Designing a minibinder against a Weissella confusa transposase

An exposed β-strand poses a double chemical problem: its backbone amides and carbonyls need hydrogen-bond partners, while its side chains need neighbours of suitable shape and polarity. The site considered here, on an IS200/IS605 family transposase from Weissella confusa, combined such a strand with adjoining sheet, loops and a helix.

Target sequence: MLVIATYSRIHTIEPIKARSFVYSTTYHLVWTTKYRREVFTTDKLSQDMQDILLQTAQEKEIDIQGIEVMPDHIHVMASFSPRLSISLVMNYLKGIGSRRWGIMHPETKKILWNGSLFSHSYFVSTVGEMTKATVEKYIQDQKKK

Starting binder, 63 residues: MKIKTFTFIVLSKNGRYFLVRGIVAADDDESDEDILSFLLAFLASLFGPDAKVLSYTLEEEEQ

Folding the sequences together gives this model.
């Protein structure tokens, strides 16, 4: 079975024009619904969660460069001031996001058995491009004691 | 909750090399297979199904 990437749904957000405060590191922030329950199952539900996260990010000065809401998980590309820790950013997005979702879509509490919208788990990643020579050295260095 | 670190070296369809590195905060009952499967799905969504993983690590935080 071919896994078809839906990455094309990630929104590209124009960077804020602030020359001395353009943040260079982009993080991929990924988290799931509790028990991988499929909550965001229609285009409207997906869009509503996207709108909640975009508004939350704007309020907290988090620059969302891309966003994808799948039925059971969320992928955000974001940058933010180094004064914000990654854990604080996750708390804002997941915590405020969950609260506002519950207000907007109380009917989904049945799917969640009156539990949390999101799992406590998450992952955070950076992506960097390398030259072939750098890759060869990196792999060679992994083989050393 | 457990913290694992990961590193992937990815070769894209177009011959470009990428380092993908980060952390997973995972529930204690999540297996390494489940974590790896999710990370591989993430890589496929990012680089497409034709990309190749040349090397990876998935390790618990150091003692």
């Amino acid at each position: 079975m071919l896994v078809i990437a839906t990455y094309s749904r990630i929104h590209t957000i124009e960077p804020i024009k602030a020359r001395s405060f353009v943040y260079s590191t982009t993080y991929h922030l990924v988290w799931t619904t509790k028990y991988r329950r499929e909550v965001f199952t229609t285009d409207k539900l997906s869009q509503d969660m996207q709108d909640i996260l975009l508004q939350t990010a704007q309020e907290k000065e988090i620059d969302i460069q891309g966003i994808e809401v799948m039925p059971d998980h969320i992928h955000v590309m974001a940058s933010f001031s180094p004064r914000l820790s990654i854990s604080l950013v996750m708390n804002y997005l997941k915590g405020i996001g969950s609260r506002r979702w519950g207000i907007m879509h109380p009917e989904t509490k049945k799917i969640l058995w009156n539990g949390s919208l999101f799992s406590h788990s998450y992952f955070v990643s950076t992506v960097g491009e390398m030259t072939k020579a750098t890759v060869e050295k990196y792999i060679q260095d992994q083989k050393k004691k | 909750m457990k913290i694992k670190t990961f590193t992937f070296i990815v070769l894209s369809k177009n011959g470009r090399y990428f380092l993908v590195r980060g952390i997973v905060a995972a529930d204690d009952d999540e297996s390494d297979e489940d974590i790896l499967s999710f990370l591989l799905a993430f890589l496929a969504s990012l680089f497409g199904p034709d990309a190749k993983v040349l090397s990876y690590t998935l390790e618990e935080e150091e003692q």

All structures were modelled, and every effect on binding came from computation rather than experiment.

In the starting model, the binder's second strand paired with the target between Tyr122 and Met130. Its first helix lay against target His28, Val30 and Phe123, and its first strand reached target Val135 and Tyr138. Each variant carried binder substitutions and was compared with the baseline, the best design up to that point.

1. With p.Met1Lys + p.Phe42Tyr + p.Leu46Ile in place, the binder was predicted to underperform the baseline. In the helix, Tyr42 gained a hydrogen bond to target Ser125 but lost the packing on target Phe123, as did binder Phe6. Ile46 still met target His28, whereas terminal Lys1 gave up methionine's packing on target His120. The new hydrogen bond apparently did not offset these losses.

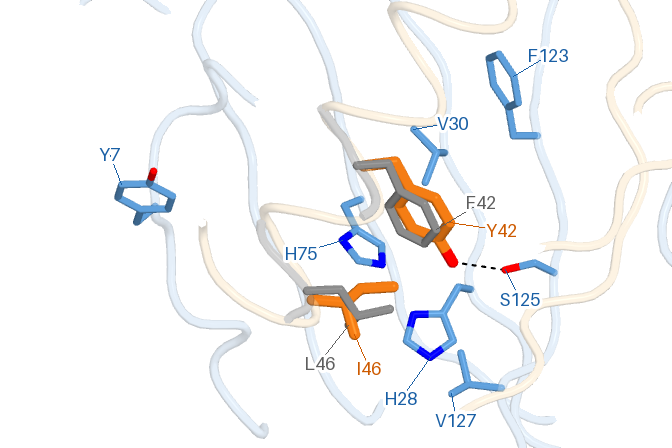
Substitutions p.Phe42Tyr + p.Leu46Ile near target His28, Val30, Phe123 and Ser125, with old side chains gray, new ones orange and target residues blue. Dashes in these pictures mark polar contacts in a single prediction; a bond that most other predictions lack is treated as absent in the text.

2. For p.Phe18Asn + p.Ile23Leu + p.Glu30Asn, the model indicated impaired binding. Phe18, on the pairing strand, had covered target Val127 and Glu129, and the small, polar asparagine only grazed that surface. Loop residue 30 lost its hydrogen bond to target Ser121. Leu23 preserved the backbone bond to target Val124, making the other two substitutions likelier causes.

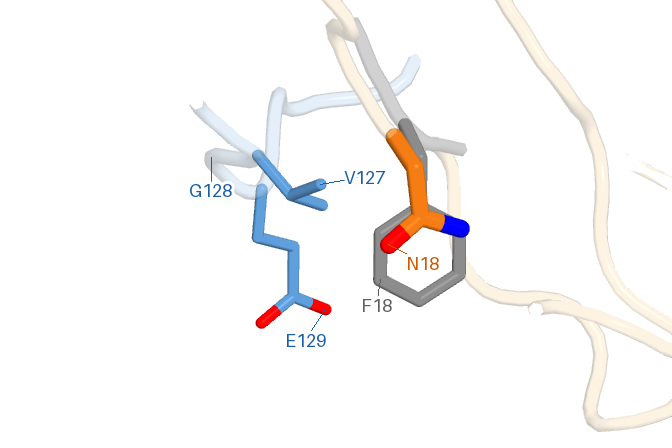
Substitution p.Phe18Asn beside target Val127, Gly128 and Glu129.

3. With p.Phe18Tyr + p.Ile23Leu + p.Ser45His, predicted binding stayed put. Tyrosine retained the packing on target Val127 and Glu129, suggesting that a six-membered aromatic ring suited position 18. In the helix, His45 hydrogen-bonded to target Glu68 where serine had no steady partner, while binder Tyr17 lost its packing on target Met130. The starting design remained the baseline.

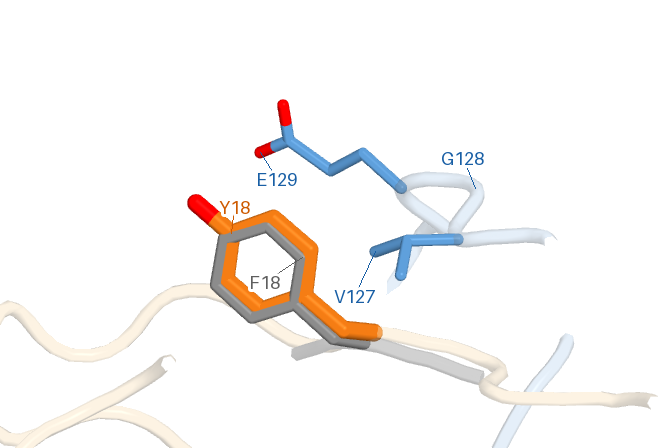
Substitution p.Phe18Tyr with target Val127, Gly128 and Glu129.

4. With p.Phe6Gln + p.Phe42Leu + p.Leu46Lys, the binder was expected to grip the target less well. Gln6 surrendered the first strand's packing on target Phe123 and Ser125. Phe42 had spanned target His28, Val30, His75, Phe123 and Ser125, but leucine reached only Val30. Although Lys46 kept target His28 and added Val127, removing two broad rings probably cost more.

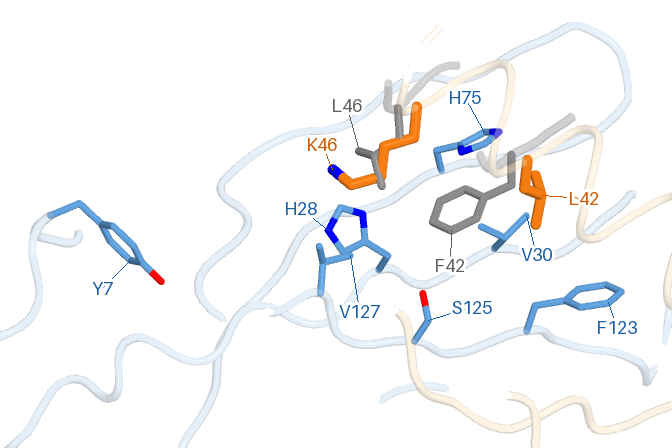
Substitutions p.Phe42Leu + p.Leu46Lys against target His28, Val30, His75 and Val127.

5. Together, p.Val20Ile + p.Gly22His made the binder bind far worse in the prediction, and no reliable pose emerged. Val20 had rested on target Val127, with Gly22 close to target Val124 and Ser125. A histidine where there had been no side chain may have crowded the paired strands, although isoleucine's share remained unknown.

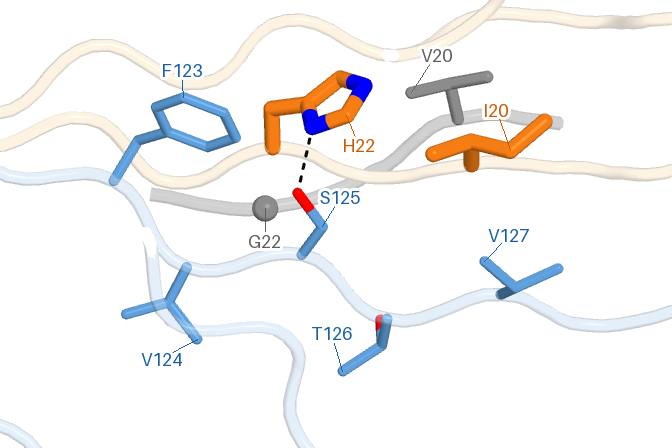
Substitutions p.Val20Ile + p.Gly22His along the target strand from Phe123 to Val127.

6. With p.Arg21Phe + p.Glu30Tyr, the binder's modelled hold loosened. Phe21 kept the backbone-mediated bonds to target Ser125 and Thr126 and added packing on Thr126. Tyr30 lost glutamate's hydrogen bond to target Ser121. That loss, or the removal of two charges, might have mattered, but the contacts did not settle the cause.

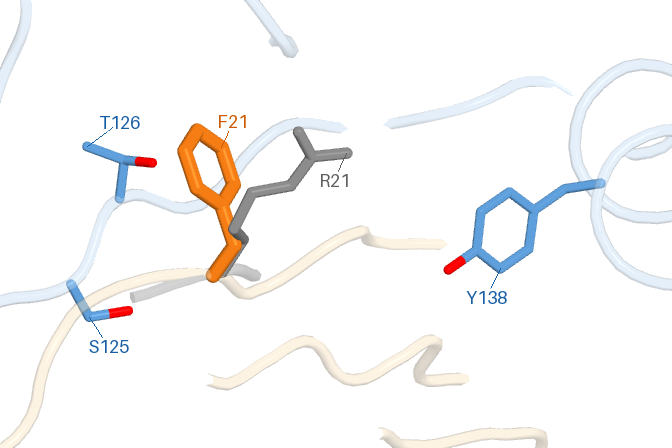
Substitution p.Arg21Phe near target Ser125, Thr126 and Tyr138.

7. With p.Phe18His + p.Ala26Lys + p.Phe42Ser in place, the binder fell far below the baseline in predicted binding. His18 merely brushed target Val127 and Glu129, and Ser42 retained only target Phe123. Lys26, like alanine, hardly met the target. Binder Val24 and Phe38 also lost packing, on target Phe123 and Arg36 respectively. Thinner coverage by both strand and helix was the likely explanation.

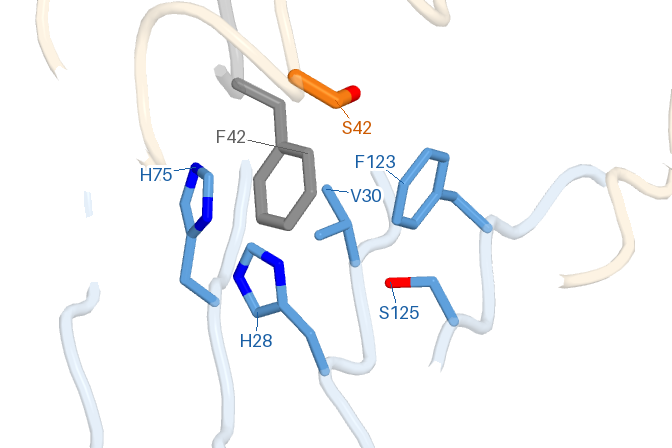
Substitution p.Phe42Ser facing target His28, Val30, His75, Phe123 and Ser125.

8. For p.Arg16Asn + p.Leu19Glu, the model indicated severely impaired binding and could not place the binder with confidence. Arg16 had formed a salt bridge with target Glu129, and Leu19 had packed on target Met130. Removing a positive charge and adding a negative one near that glutamate plausibly made the strand's electrostatics unfavorable.

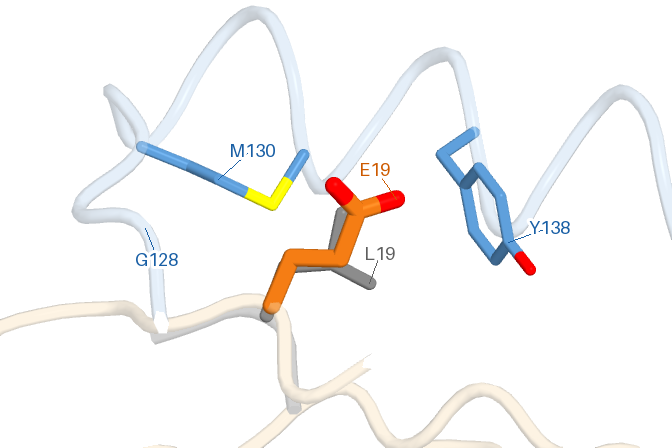
Substitution p.Leu19Glu near target Gly128, Met130 and Tyr138.

9. With p.Arg21Lys + p.Ile23Leu, computed binding held roughly level. Both residues retained their backbone pairing, with target Thr126 and Val124 respectively. Such bonds depend chiefly on strand geometry, which probably explained the tolerance of conservative exchanges here.

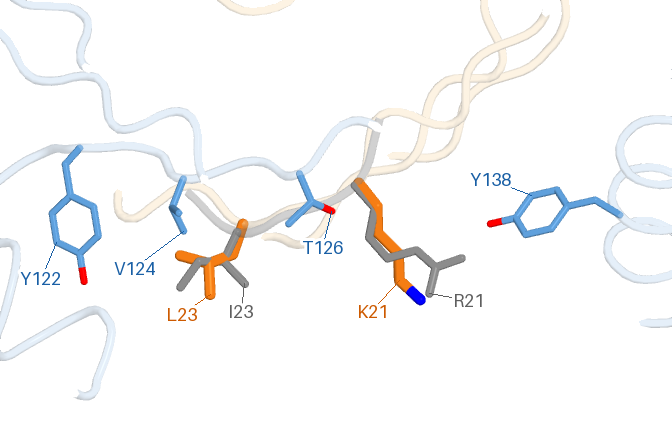
Substitutions p.Arg21Lys + p.Ile23Leu opposite target Val124 and Thr126.

10. With p.Asp27Ala + p.Phe42Asn, the binder was predicted to grip far worse, and its pose shifted. Asn42 packed only on target Phe123, abandoning His28, Val30 and His75. In the binder's loop, both Ala27 and Glu30 lacked the former hydrogen bonds to target Ser121. As in variant 7, a small polar residue seemed a poor replacement for the ring at 42, though neither variant isolated it.

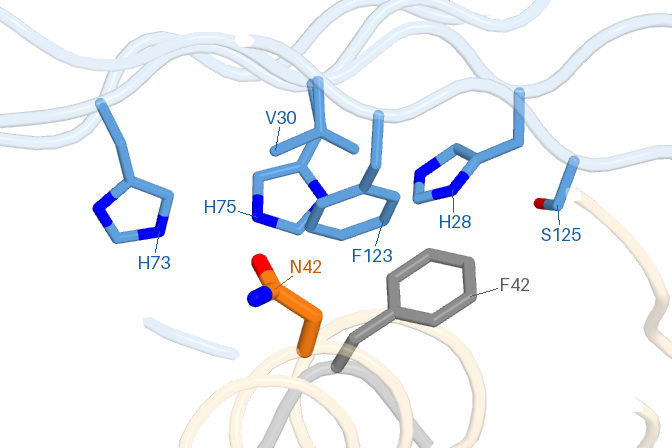
Substitution p.Phe42Asn facing target His28, Val30, His75 and Phe123.

11. The combination p.Tyr17Phe + p.Leu19Arg + p.Arg21Lys made the binder bind no differently in the model. Phe17 still packed on target Met130, Lys132 and Val135, so the hydroxyl appeared dispensable. Arg19 kept the backbone bond to target Gly128 and packed on Met130, presumably through its methylene groups. Lys21 stayed paired with target Thr126 but lost the bond to Ser125. None was carried forward.

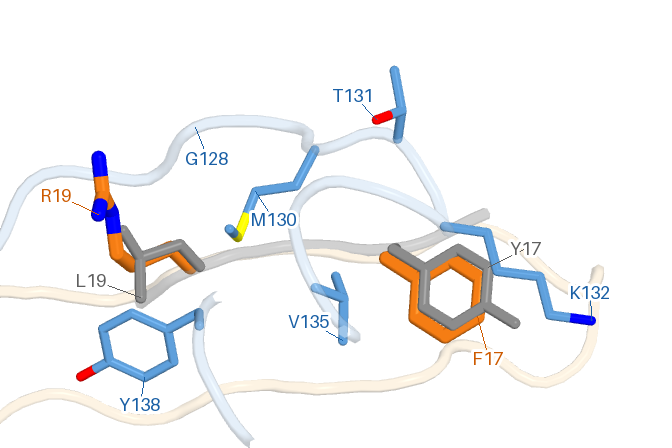
Substitutions p.Tyr17Phe + p.Leu19Arg around target Gly128, Met130, Lys132 and Val135.

12. With p.Ile23Leu + p.Ala25Pro + p.Phe42Ile, the predicted hold loosened drastically, leaving no trustworthy pose. Ala25 had paired with the backbone of target Tyr122. Proline lacks an amide hydrogen and distorts strands, so it may have broken that pairing, while Ile42 removed the helix's broad ring. Leu23 had been tolerated earlier.

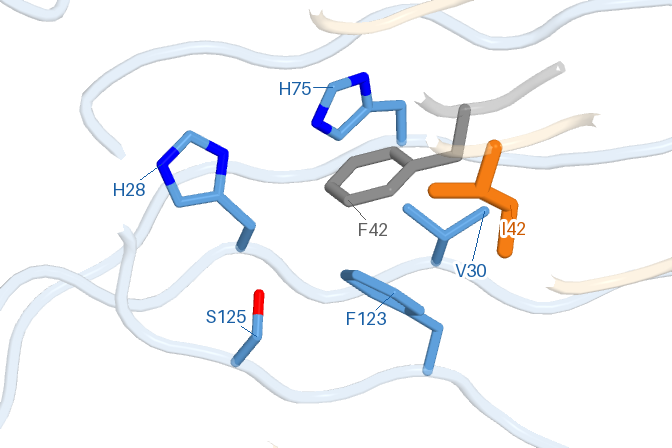
Substitution p.Phe42Ile near target His28, Val30, His75 and Phe123.

13. With p.Val24Gly + p.Ala26Val in place, the binder was predicted to outperform the baseline. Packing on target Phe123 passed from position 24 to Val26, at the end of the pairing strand. Binder Ile35 also reached Phe123 as Phe6 and Phe42 left it, and binder Phe47 met target Val127. Glycine may have made room for a better fit around Phe123, outweighing the lost bond between binder Glu30 and target Ser121. The pair became the new baseline.

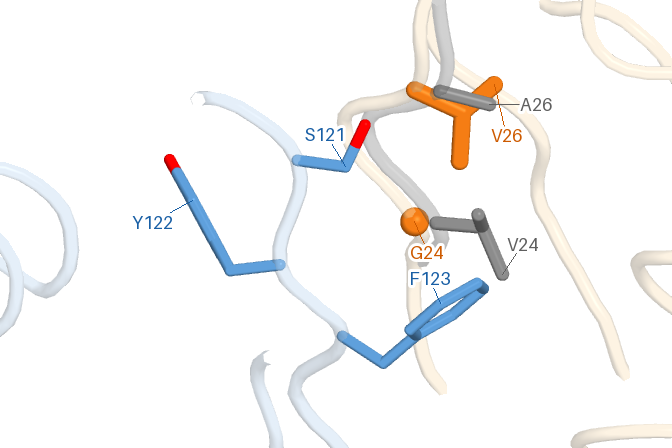
Substitutions p.Val24Gly + p.Ala26Val beside target Ser121, Tyr122 and Phe123.

14. For p.Met1Tyr + p.Phe47Ala, the model indicated impaired binding. Tyr1 failed to keep methionine's contact with target His120. In the helix, Ala47 no longer reached target Val127, and neighbouring Leu46 lost target His28. Removing the bulky ring may have unsettled this part of the helix.

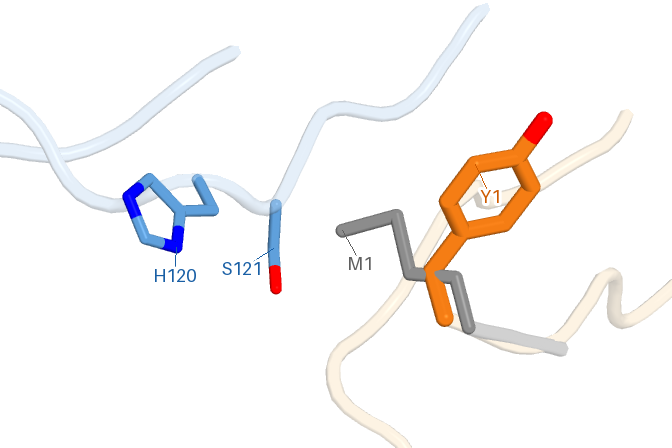
Substitution p.Met1Tyr near target His120 and Ser121.

15. With p.Val20Gln + p.Phe42His, expected binding stayed about where it was. Gln20 maintained packing on target Val127 and added a hydrogen bond and packing with Ser125. His42 kept target Val30 and His75 but lost His28. Its flat ring may have partly replaced phenylalanine, with glutamine possibly compensating. The baseline was retained.

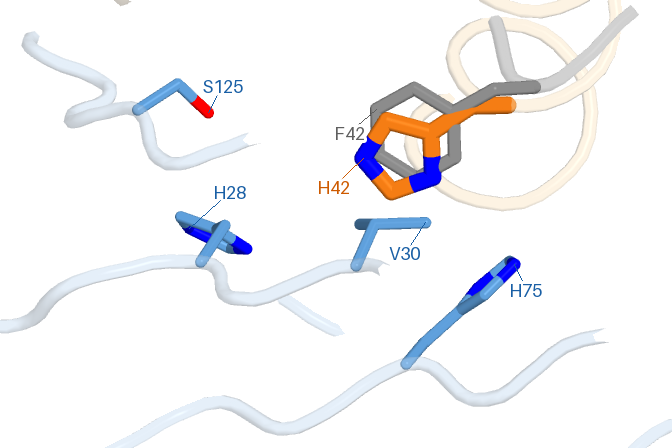
Substitution p.Phe42His with target His28, Val30, His75 and Ser125.

16. With p.Ile9Met + p.Phe18Ile + p.Phe38Glu, the modelled grip was far worse and the pose moved. Met9 preserved contact with target Val135 and Tyr138, but Ile18 scarcely reached target Val127 and Glu129. In the helix, Phe38 had covered target Val30, Thr32, Arg36 and Phe123, whereas glutamate kept only Phe123. Losing both rings and placing a charge on a largely nonpolar patch probably explained the decline.

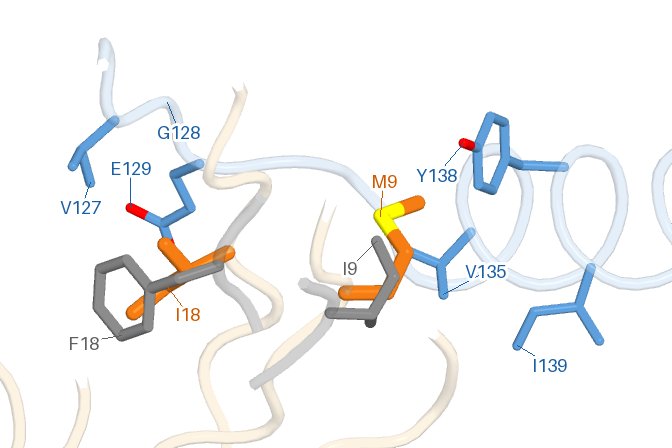
Substitutions p.Ile9Met + p.Phe18Ile near target Val127, Glu129, Val135 and Tyr138.

17. The set p.Ile9Arg + p.Ile23Thr + p.Ala25Leu made no appreciable difference to predicted binding. Arg9 kept target Tyr138 but lost Val135. Thr23 and Leu25 preserved their pairing with target Val124 and Tyr122, and Leu25 added a backbone-mediated bond to target Ser121. These strand positions seemed permissive while the backbone stayed paired. The baseline did not change.

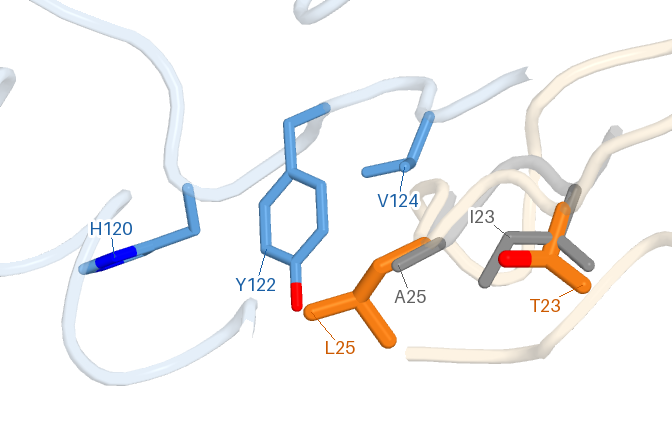
Substitutions p.Ile23Thr + p.Ala25Leu opposite target Tyr122 and Val124.

18. With p.Tyr17Phe + p.Leu19Arg + p.Ser45Glu, the computed hold tightened. Glu45 hydrogen-bonded to and packed on target His73, where serine had made no steady contact, plausibly because its longer side chain brought an acceptor within reach. Phe17 added packing on target Met130, Arg19 kept leucine's contacts, and binder Phe47 left target Val127. The neutral result of variant 11 pointed toward Glu45, but that variant had a different baseline and included Lys21, so the credit remained uncertain. All three were carried forward.

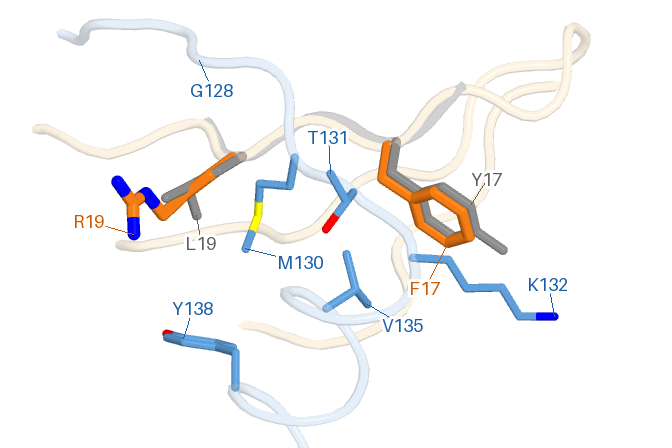
Substitutions p.Tyr17Phe + p.Leu19Arg with target Met130, Lys132, Val135 and Tyr138.

19. With p.Val20Tyr + p.Glu45Val in place, the binder was predicted to underperform the baseline. Tyr20 kept target Val127 and gained a hydrogen bond and packing with Ser125, while binder Phe47 regained Val127. Val45, short and nonpolar, lost both interactions with target His73. This supported a role for Glu45, although a cost from the bulky tyrosine could not be excluded.

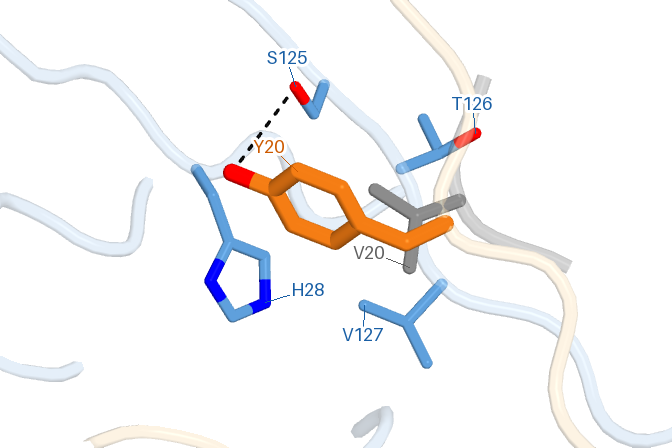
Substitution p.Val20Tyr near target His28, Ser125 and Val127.

The best design overall was variant 18, carrying p.Tyr17Phe + p.Leu19Arg + p.Val24Gly + p.Ala26Val + p.Ser45Glu. It had a confidently modelled interface and was predicted to bind far better than the starting design.

Final sequence: MKIKTFTFIVLSKNGRFFRVRGIGAVDDDESDEDILSFLLAFLAELFGPDAKVLSYTLEEEEQ

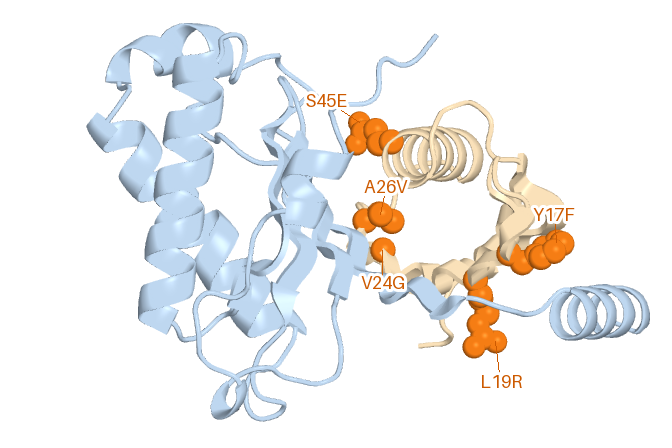
The final complex, with the target pale blue, the binder pale orange and side chains differing from the start as orange spheres.

The predictions favored a binder with an unbroken strand paired to target Tyr122, Val124, Thr126, Gly128 and Met130. Along it, they favored Phe or Tyr at binder positions 17 and 18, Arg16 against target Glu129, and Leu or Arg at 19 against target Met130. Positions 23 and 25 accepted some variety. Gly24 with Val26 suited target Phe123, which binder Ile35, Phe38 and Leu39 also enclosed. On the helix, the predictions favored Phe38 and Phe42 over the patch around target Val30, with histidine tolerated at 42 in one combination, and Glu45 reaching target His73.

The changes to avoid, each inferred from combined substitutions, were proline at 25, bulk at 22, an acidic residue at 19 together with loss of Arg16, and nonaromatic replacements at 18, 38 or 42. Added hydrogen bonds did not reliably improve predicted binding, and the favored designs kept both strand pairing and broad aromatic packing.